# Side-chain replacements in a nanobody against bacterial formate dehydrogenase

This site on bacterial formate dehydrogenase presents a mixed chemical problem. Its helices are rich in carboxylates, which are costly to take out of water unless they find polar partners. Beside them, an extended strand offers backbone hydrogen bonds and a scattering of nonpolar side chains. A binder has to satisfy both surfaces at once.

Target sequence: MSGAEPALTYEDEHLIAMAHQIAANMPVDQDVRERMAIHLRTFWTPVMRDRLGSLAIAHPEMVIDDVRDALQRANEGVRR

Starting nanobody (VHH, 121 residues): QVQLQESGGGLVQAGGSLRLSCAASGRSVSLMIVGWYRQAPGKERELVATILRSGSTNYADSVRGRFTIARDNAKNTVYLQMNSLNPEDTAVYYCNAIVFDGSTRTYLKYWGQGTQVTVSS

Computed backbone of the complex, before any changes:
């Protein structure tokens, strides 16, 4: 019996890939985590950020540290 | 559809090295996101290293510089080279893989059964 368990949807993987591409496009000699956090706060909805956060907790192998940290910064800085 | 088998664990003295293997069947490892986890008695399972489909790697701070994850597509295997081992590295090591399944149109996660690594002082 195969030991597969459901992990994430195709749309979820696309969300992660999008976050990684945005981080990869930032200058590497800059504070990538802070610049990425500003981008997430400014251009991603709360729903998108919450989804990425849930994926990073459930599947940490899929989300790089810079994106995970940037997401935490973005969520801590959001005011209602 | 995918099976993962870890090997290469054992008893080693502190300062020594081991290479763990995660042999995959059913799909090419080039299509997988592969992680190595470890779990010591009484502790939570923790991610140690990952290799993305792009070949990008990431490591836990506790192993950075000592462990290397690598993929060998010809052998359909992912390795964890562990150098400068210390007793705190003692754990059961598991590999996992995340891969797209066309029939369900979702990503599935598979786990191996684990291999014991014991580092003596």

All structures here are predictions, and every effect on binding is judged by computation on the modelled interface, with nothing measured. Numbering runs sequentially along each chain and follows no antibody scheme.

In the starting model, the binder's CDR3 runs along the target strand, with binder Y107 and K109 bonding to its backbone. Binder Y37, N96 and K109 surround target E61, while binder R53 and R64 form salt bridges with target E13 and D65, respectively. Each round is compared with the baseline, the best design up to that point.

## Round 1: F100T

F100T, in CDR3, is predicted to be tolerated, with no real change. The phenylalanine rests against target Y10, and threonine hydrogen-bonds to the same residue. Trading a nonpolar contact for a polar one seems to come out even, and the baseline keeps F100.

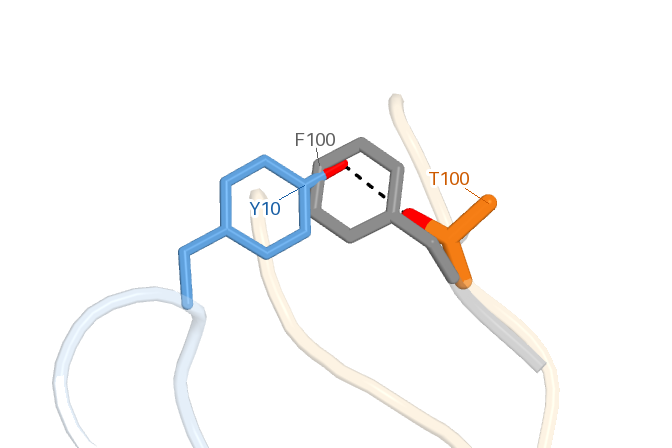
F100T beside target Y10, with the old side chain in gray, the new one in orange and the target in blue. Dashes in these pictures mark polar contacts in a single prediction; the discussion ignores those that don't recur across predictions.

## Round 2: S56R

The CDR2 replacement S56R is predicted to be advantageous. Serine has no consistent contact with the target, whereas arginine lies against target I64 and forms a salt bridge with target D66. Its length and positive charge probably both suit this spot, where a nonpolar side chain sits beside an acid. R56 enters the baseline.

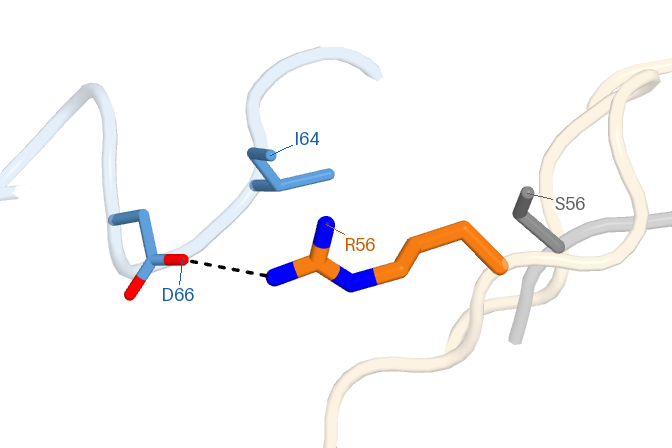
S56R with target I64 and D66.

## Round 3: L52P and R53N

Together, L52P and R53N in CDR2 are predicted to be severely damaging. In the baseline, binder L52 touches target M62 and binder R53 pairs with target E13. The variant cannot be placed reliably on the target. Proline may distort the loop, and asparagine lacks the charge for a salt bridge, but the two effects cannot be separated. Neither replacement is kept.

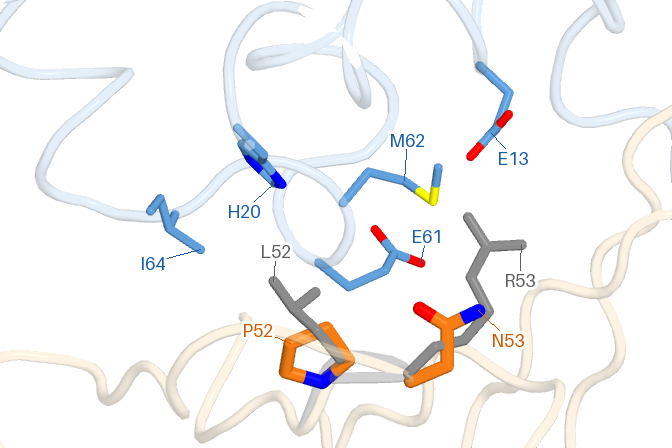
L52P and R53N laid onto the baseline pose, near target E13, H20 and M62.

## Round 4: L52R and R56F

The prediction for L52R with R56F, both in CDR2, is damaging. Arginine at 52 exchanges leucine's nonpolar contact with target M62 for a hydrogen bond to its backbone. Phenylalanine at 56 still meets target I64 but gives up the salt bridge to target D66, and binder N58 loses contact with that isoleucine. Any of these losses could contribute, and the baseline stands.

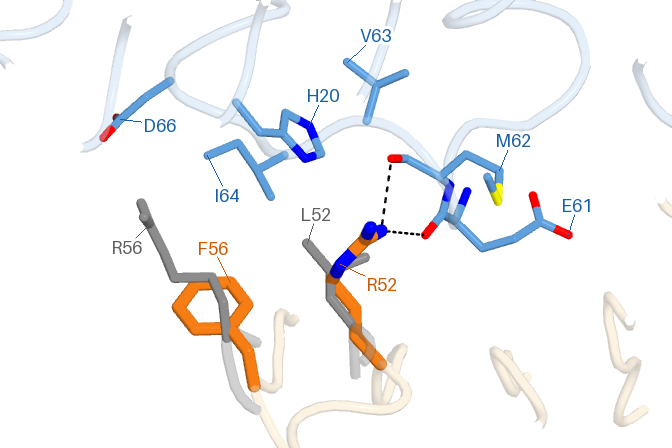
L52R and R56F with target M62, I64 and D66.

## Round 5: T50Y and F100L

Combining T50Y in CDR2 with F100L in CDR3 is predicted to be strongly damaging. Binder T50 sits against target E61, and binder F100 against target Y10, but the variant yields no trustworthy complex. Since position 100 accepts threonine, crowding by the large tyrosine at 50 is the likelier cause, although the pair cannot establish this. Both are dropped.

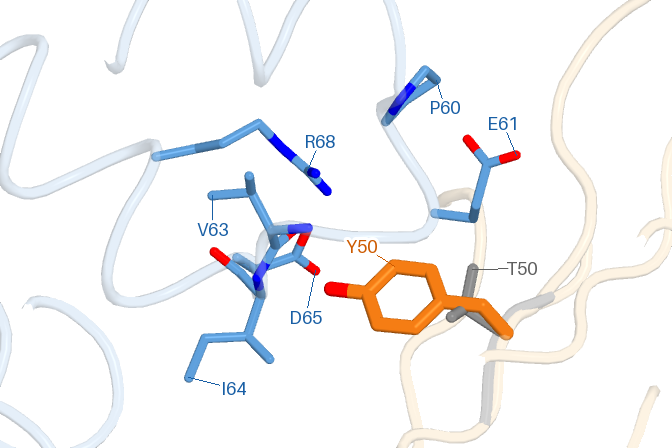
T50Y superimposed on the baseline pose, near target P60, E61 and I64.

## Round 6: F100G and L108F

F100G and L108F, both in CDR3, are predicted to be advantageous as a pair. Leucine at 108 contacts only target A4, while phenylalanine spreads across target A4, E5 and P6. Glycine at 100 hardly reaches target Y10, yet the backbones of binder D101, G102 and R105 now hydrogen-bond to that residue.

Glycine may let the loop settle around the tyrosine while the new ring covers more of the strand. The credit cannot be divided, and both replacements join the baseline.

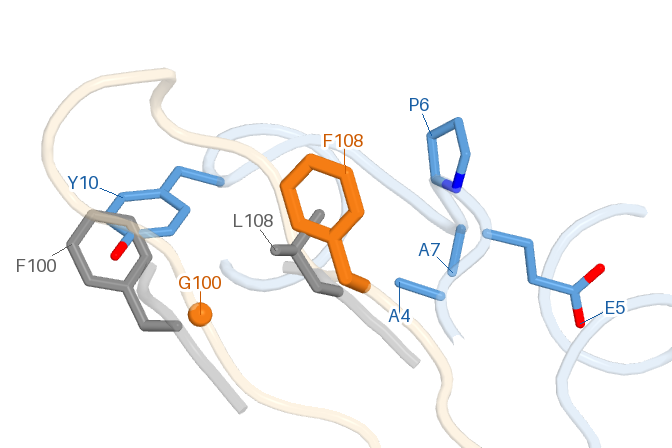
L108F and F100G with target A4, E5, P6 and Y10.

## Round 7: L52I

In CDR2, L52I is predicted to be tolerated, without gain. Leucine's contact with target M62 gives way to glancing contacts with target H20, E61, M62 and I64, and binder N58 loses a hydrogen bond to target D65. A similarly sized nonpolar side chain apparently serves about as well despite these shifts. L52 stays.

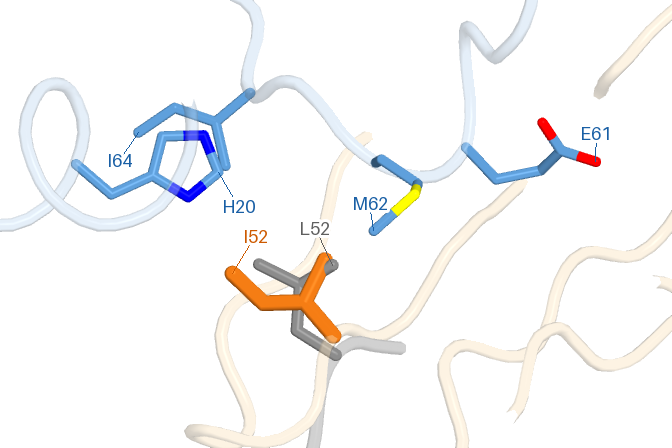
L52I among target H20, E61, M62 and I64.

## Round 8: Y107R

The single CDR3 replacement Y107R is predicted to be severely damaging. Arginine retains the backbone bonds to target A7 and L8 and the contacts with target L8, Y10 and E13, even adding a salt bridge to the last. Elsewhere, however, binder D101 and G102 lose their bonds to target Y10, and binder K109 no longer lies against target E5.

The tyrosine ring may hold the surrounding loop in shape, a role that an extra charge pair does not fill. The baseline keeps Y107.

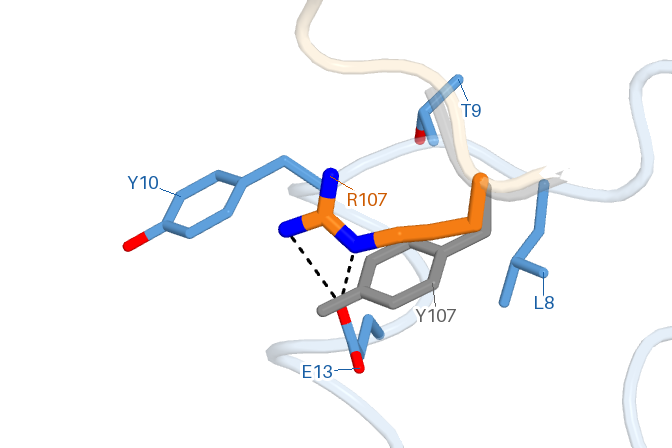
Y107R with target L8, T9, Y10 and E13.

## Round 9: R105T

R105T, in CDR3, is predicted to be heavily damaging. Threonine preserves the backbone bond to target Y10 but loses arginine's side-chain contact with it and the salt bridge to target E11. The bonds from binder D101 and G102 to target Y10 disappear again, as does the packing of binder K109 against target E5. The long arginine thus appears to support the loop beyond its own contacts, and it is retained.

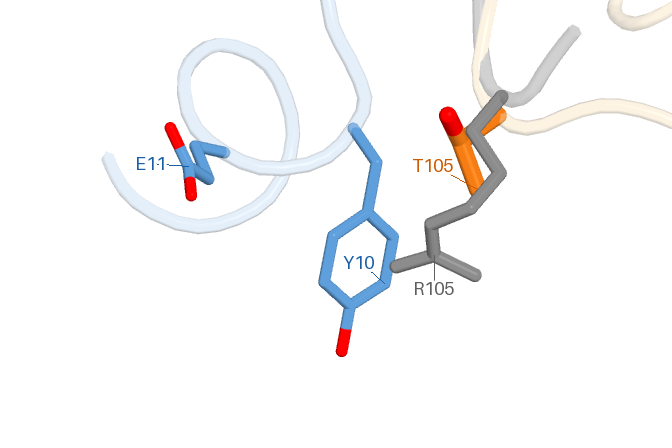
R105T beside target Y10 and E11.

## Round 10: Y107G

With Y107G in CDR3, the predicted effect is strongly damaging. No dependable binding arrangement emerges. Glycine could in principle still bond to the backbone of target A7 and L8, but it has no side chain to cover target L8, Y10 and E13, and it probably loosens the binder's strand. The baseline is unchanged.

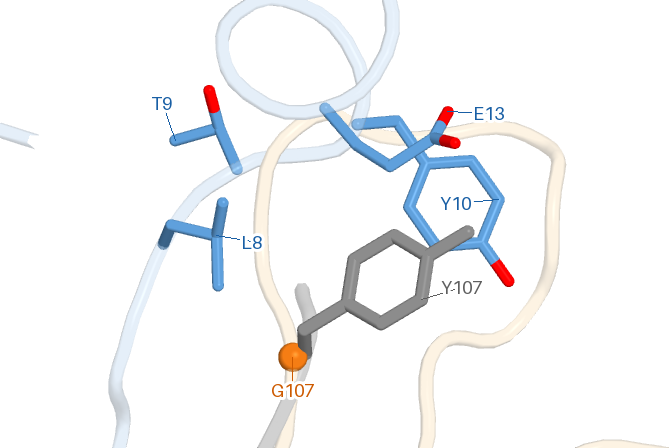
Y107G laid onto the baseline pose, with target L8, Y10 and E13.

## Round 11: N58Y and Y107T

N58Y in CDR2 and Y107T in CDR3 are jointly predicted to be very damaging. Baseline N58 hydrogen-bonds to both the backbone and side chain of target D65, and binder Y107 covers target L8, Y10 and E13. The variant's position on the target is uncertain. Losing the ring at 107 could be explanation enough, so little can be inferred about N58Y. Neither is carried forward.

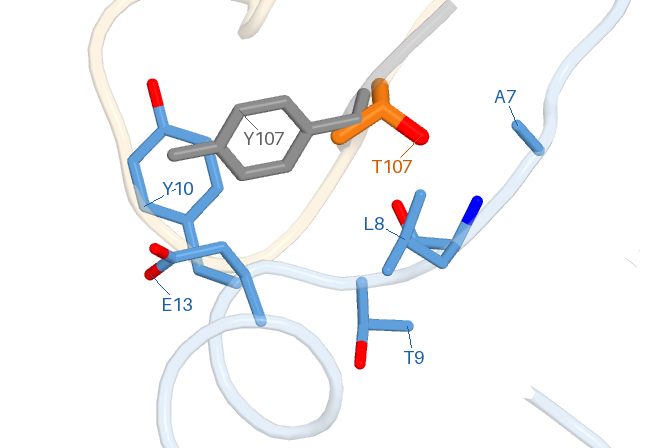
Y107T overlaid on the baseline pose, near target A7, L8, Y10 and E13.

## Round 12: T106V

T106V in CDR3 is predicted to be tolerated and essentially neutral. Threonine and valine have similar shapes, and both rest against target P6. The hydroxyl therefore seems to contribute little. T106 remains in the baseline.

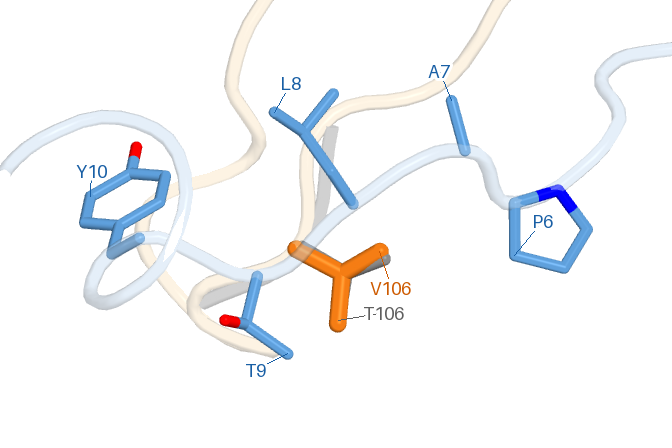
T106V alongside target P6 through Y10.

## Round 13: T50H and G102M

The pairing of T50H in CDR2 with G102M in CDR3 is predicted to be tolerated, about level with the baseline. Histidine keeps the contact with target E61 and adds a hydrogen bond to its backbone. Methionine at 102 preserves the bond to target Y10, which uses the binder's backbone.

Binder I98 and K109 gain contacts with target H59, while binder N58 loses a hydrogen bond to target D65. The gains and the loss may cancel, and neither replacement is adopted.

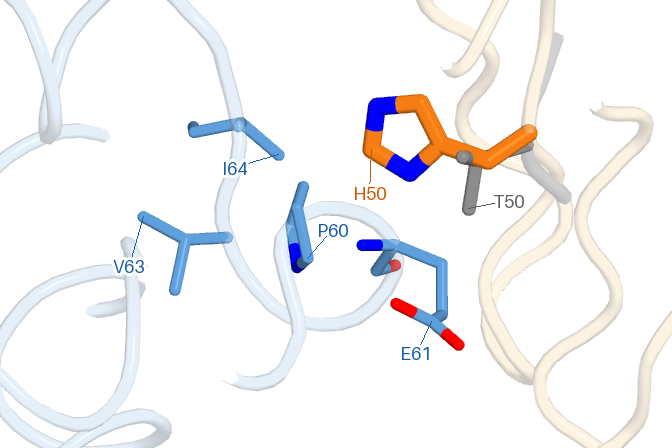
T50H with target P60, E61, V63 and I64.

## Round 14: R56S and T106S

R56S in CDR2 with T106S in CDR3 is predicted to be severely damaging. The first removes the arginine that reaches target I64 and D66, and the second trims a methyl group from the residue facing target P6. No reliable complex results. These contacts do not fully explain so large a drop, since the starting design has a defined interface with S56. The baseline holds.

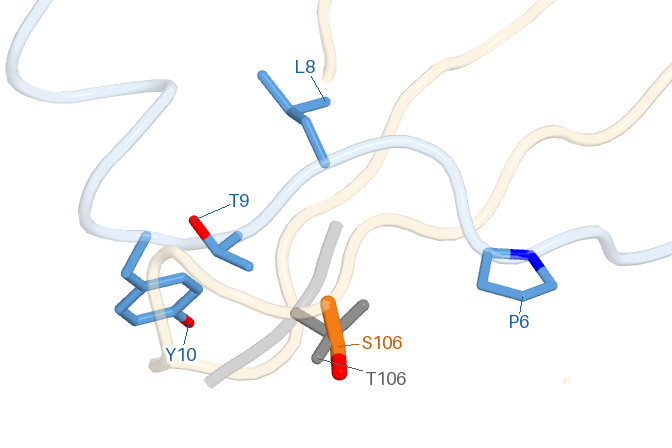
T106S laid onto the baseline pose, near target P6, L8, T9 and Y10.

## Round 15: R105I and Y107D

Two CDR3 replacements, R105I and Y107D, are predicted to be highly damaging. Both original side chains lie against target Y10, and binder R105 also pairs with target E11. The variant has no credible placement. Removing a positive charge and adding a negative one near target E11 and E13 plausibly compounds the loss of the ring. Both are set aside.

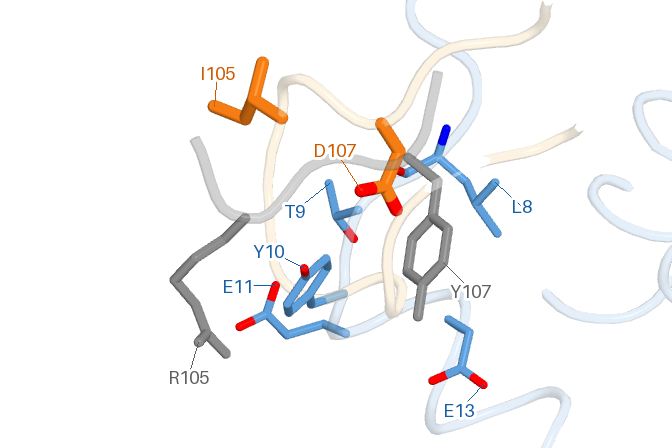
Y107D and R105I superimposed on the baseline pose, with target L8, Y10, E11 and E13.

## Round 16: N58Y and Y110S

For N58Y in CDR2 with Y110S in CDR3, the prediction is strongly damaging. Binder N58 normally bonds to target D65 and binder Y110 touches target A4, but the variant is too uncertain to assign contacts. Tyrosine may be too bulky for the first role, or serine too small for the second. Neither is tested alone, and neither is kept.

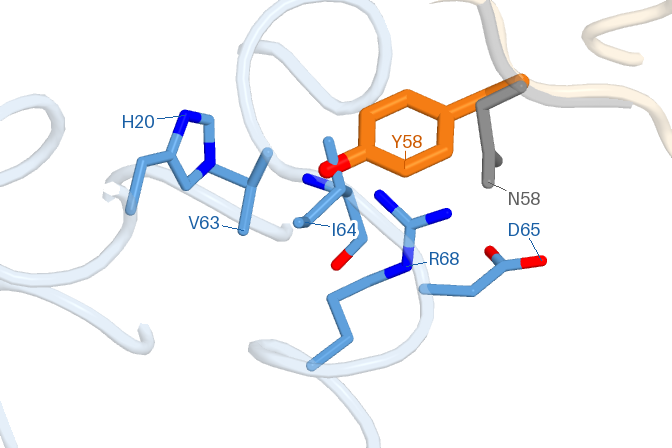
N58Y overlaid on the baseline pose, near target I64, D65 and R68.

## Round 17: T50A and T106I

T50A in CDR2 and T106I in CDR3 are together predicted to be advantageous. Alanine maintains the contact with target E61 despite its smaller size. Isoleucine keeps the contact with target P6 and extends to target T9, which neither threonine nor valine reaches. That extra coverage is a plausible source of the gain, though alanine may also contribute. Both enter the baseline.

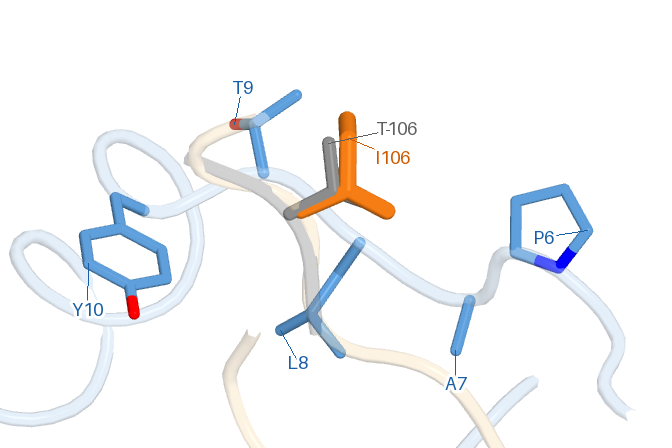
T106I alongside target P6 through Y10.

## Round 18: Y107H and K109H

Y107H with K109H, both in CDR3, is predicted to be severely damaging. In the baseline, binder K109 pairs with the backbone of target E5, hydrogen-bonds to target H59 and the backbone of target A58, and forms a salt bridge with target E61. Histidine is shorter and mostly neutral, so it is unlikely to reproduce this network. At 107 it also offers a smaller ring to target L8, Y10 and E13.

The variant finds no convincing fit, and either replacement could be responsible. Neither is retained.

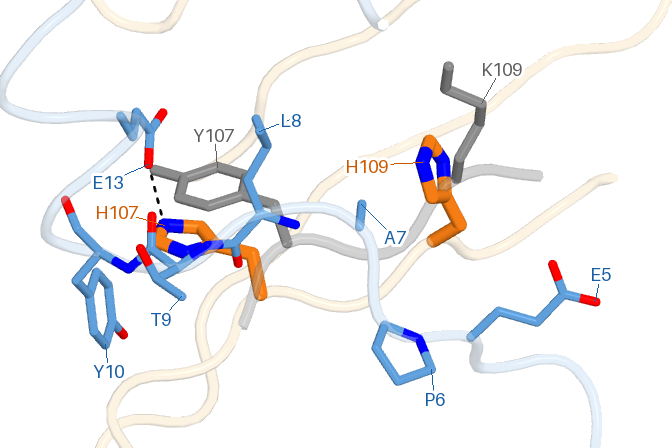
Y107H and K109H laid onto the baseline pose, with target E5 through Y10 and E13.

## The final design: T50A, S56R, F100G, T106I and L108F

The best design is the baseline from round 17. Its interface is modelled with confidence, and its predicted binding is far better than that of the starting nanobody.

Final sequence: QVQLQESGGGLVQAGGSLRLSCAASGRSVSLMIVGWYRQAPGKERELVAAILRSGRTNYADSVRGRFTIARDNAKNTVYLQMNSLNPEDTAVYYCNAIVGDGSTRIYFKYWGQGTQVTVSS

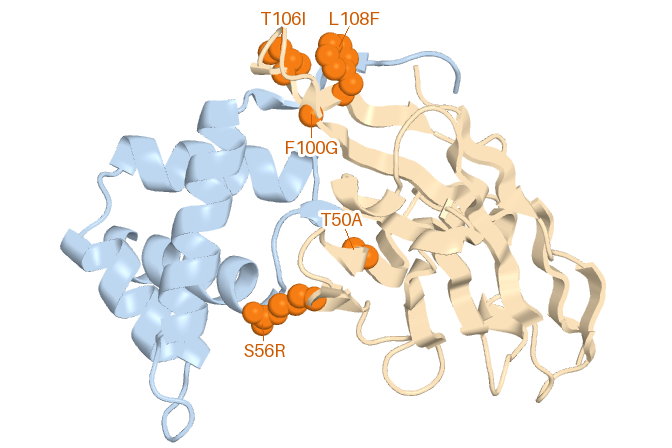
The final complex, with the target in pale blue, the binder in pale orange and the side chains that differ from the start as orange spheres.

## What this target wants from a binder

The predictions favor a CDR3 that pairs with the backbone of the target strand and covers it with substantial side chains. The clearest requirements are tyrosine at binder 107 and arginine at 105, where single replacements are strongly damaging even when the residue's own backbone bonds survive. Phenylalanine at 108, isoleucine at 106 and glycine at 100 also belong to favored designs, though each arrives as part of a pair.

On the helical surface, the models favor polar partners for the acids. Binder Y37, N96 and K109 meet target E61, binder N58 and R64 meet target D65, and binder R53 meets target E13. Arginine at binder 56 is advantageous on its own. Its salt bridge to target D66 is absent from the final model, as is the one from binder R105 to target E11, so reach and packing may matter alongside charge. Binder 52 suits leucine or isoleucine near target M62, and binder 50 accepts alanine, threonine or histidine.

The predictions argue against removing the ring at binder 107, even for a salt bridge, and against shortening 105. Evidence from pairs also cautions against proline at binder 52, tyrosine at 50 or 58, serine at 110, and giving up the positive side chains at 53, 56 or 109.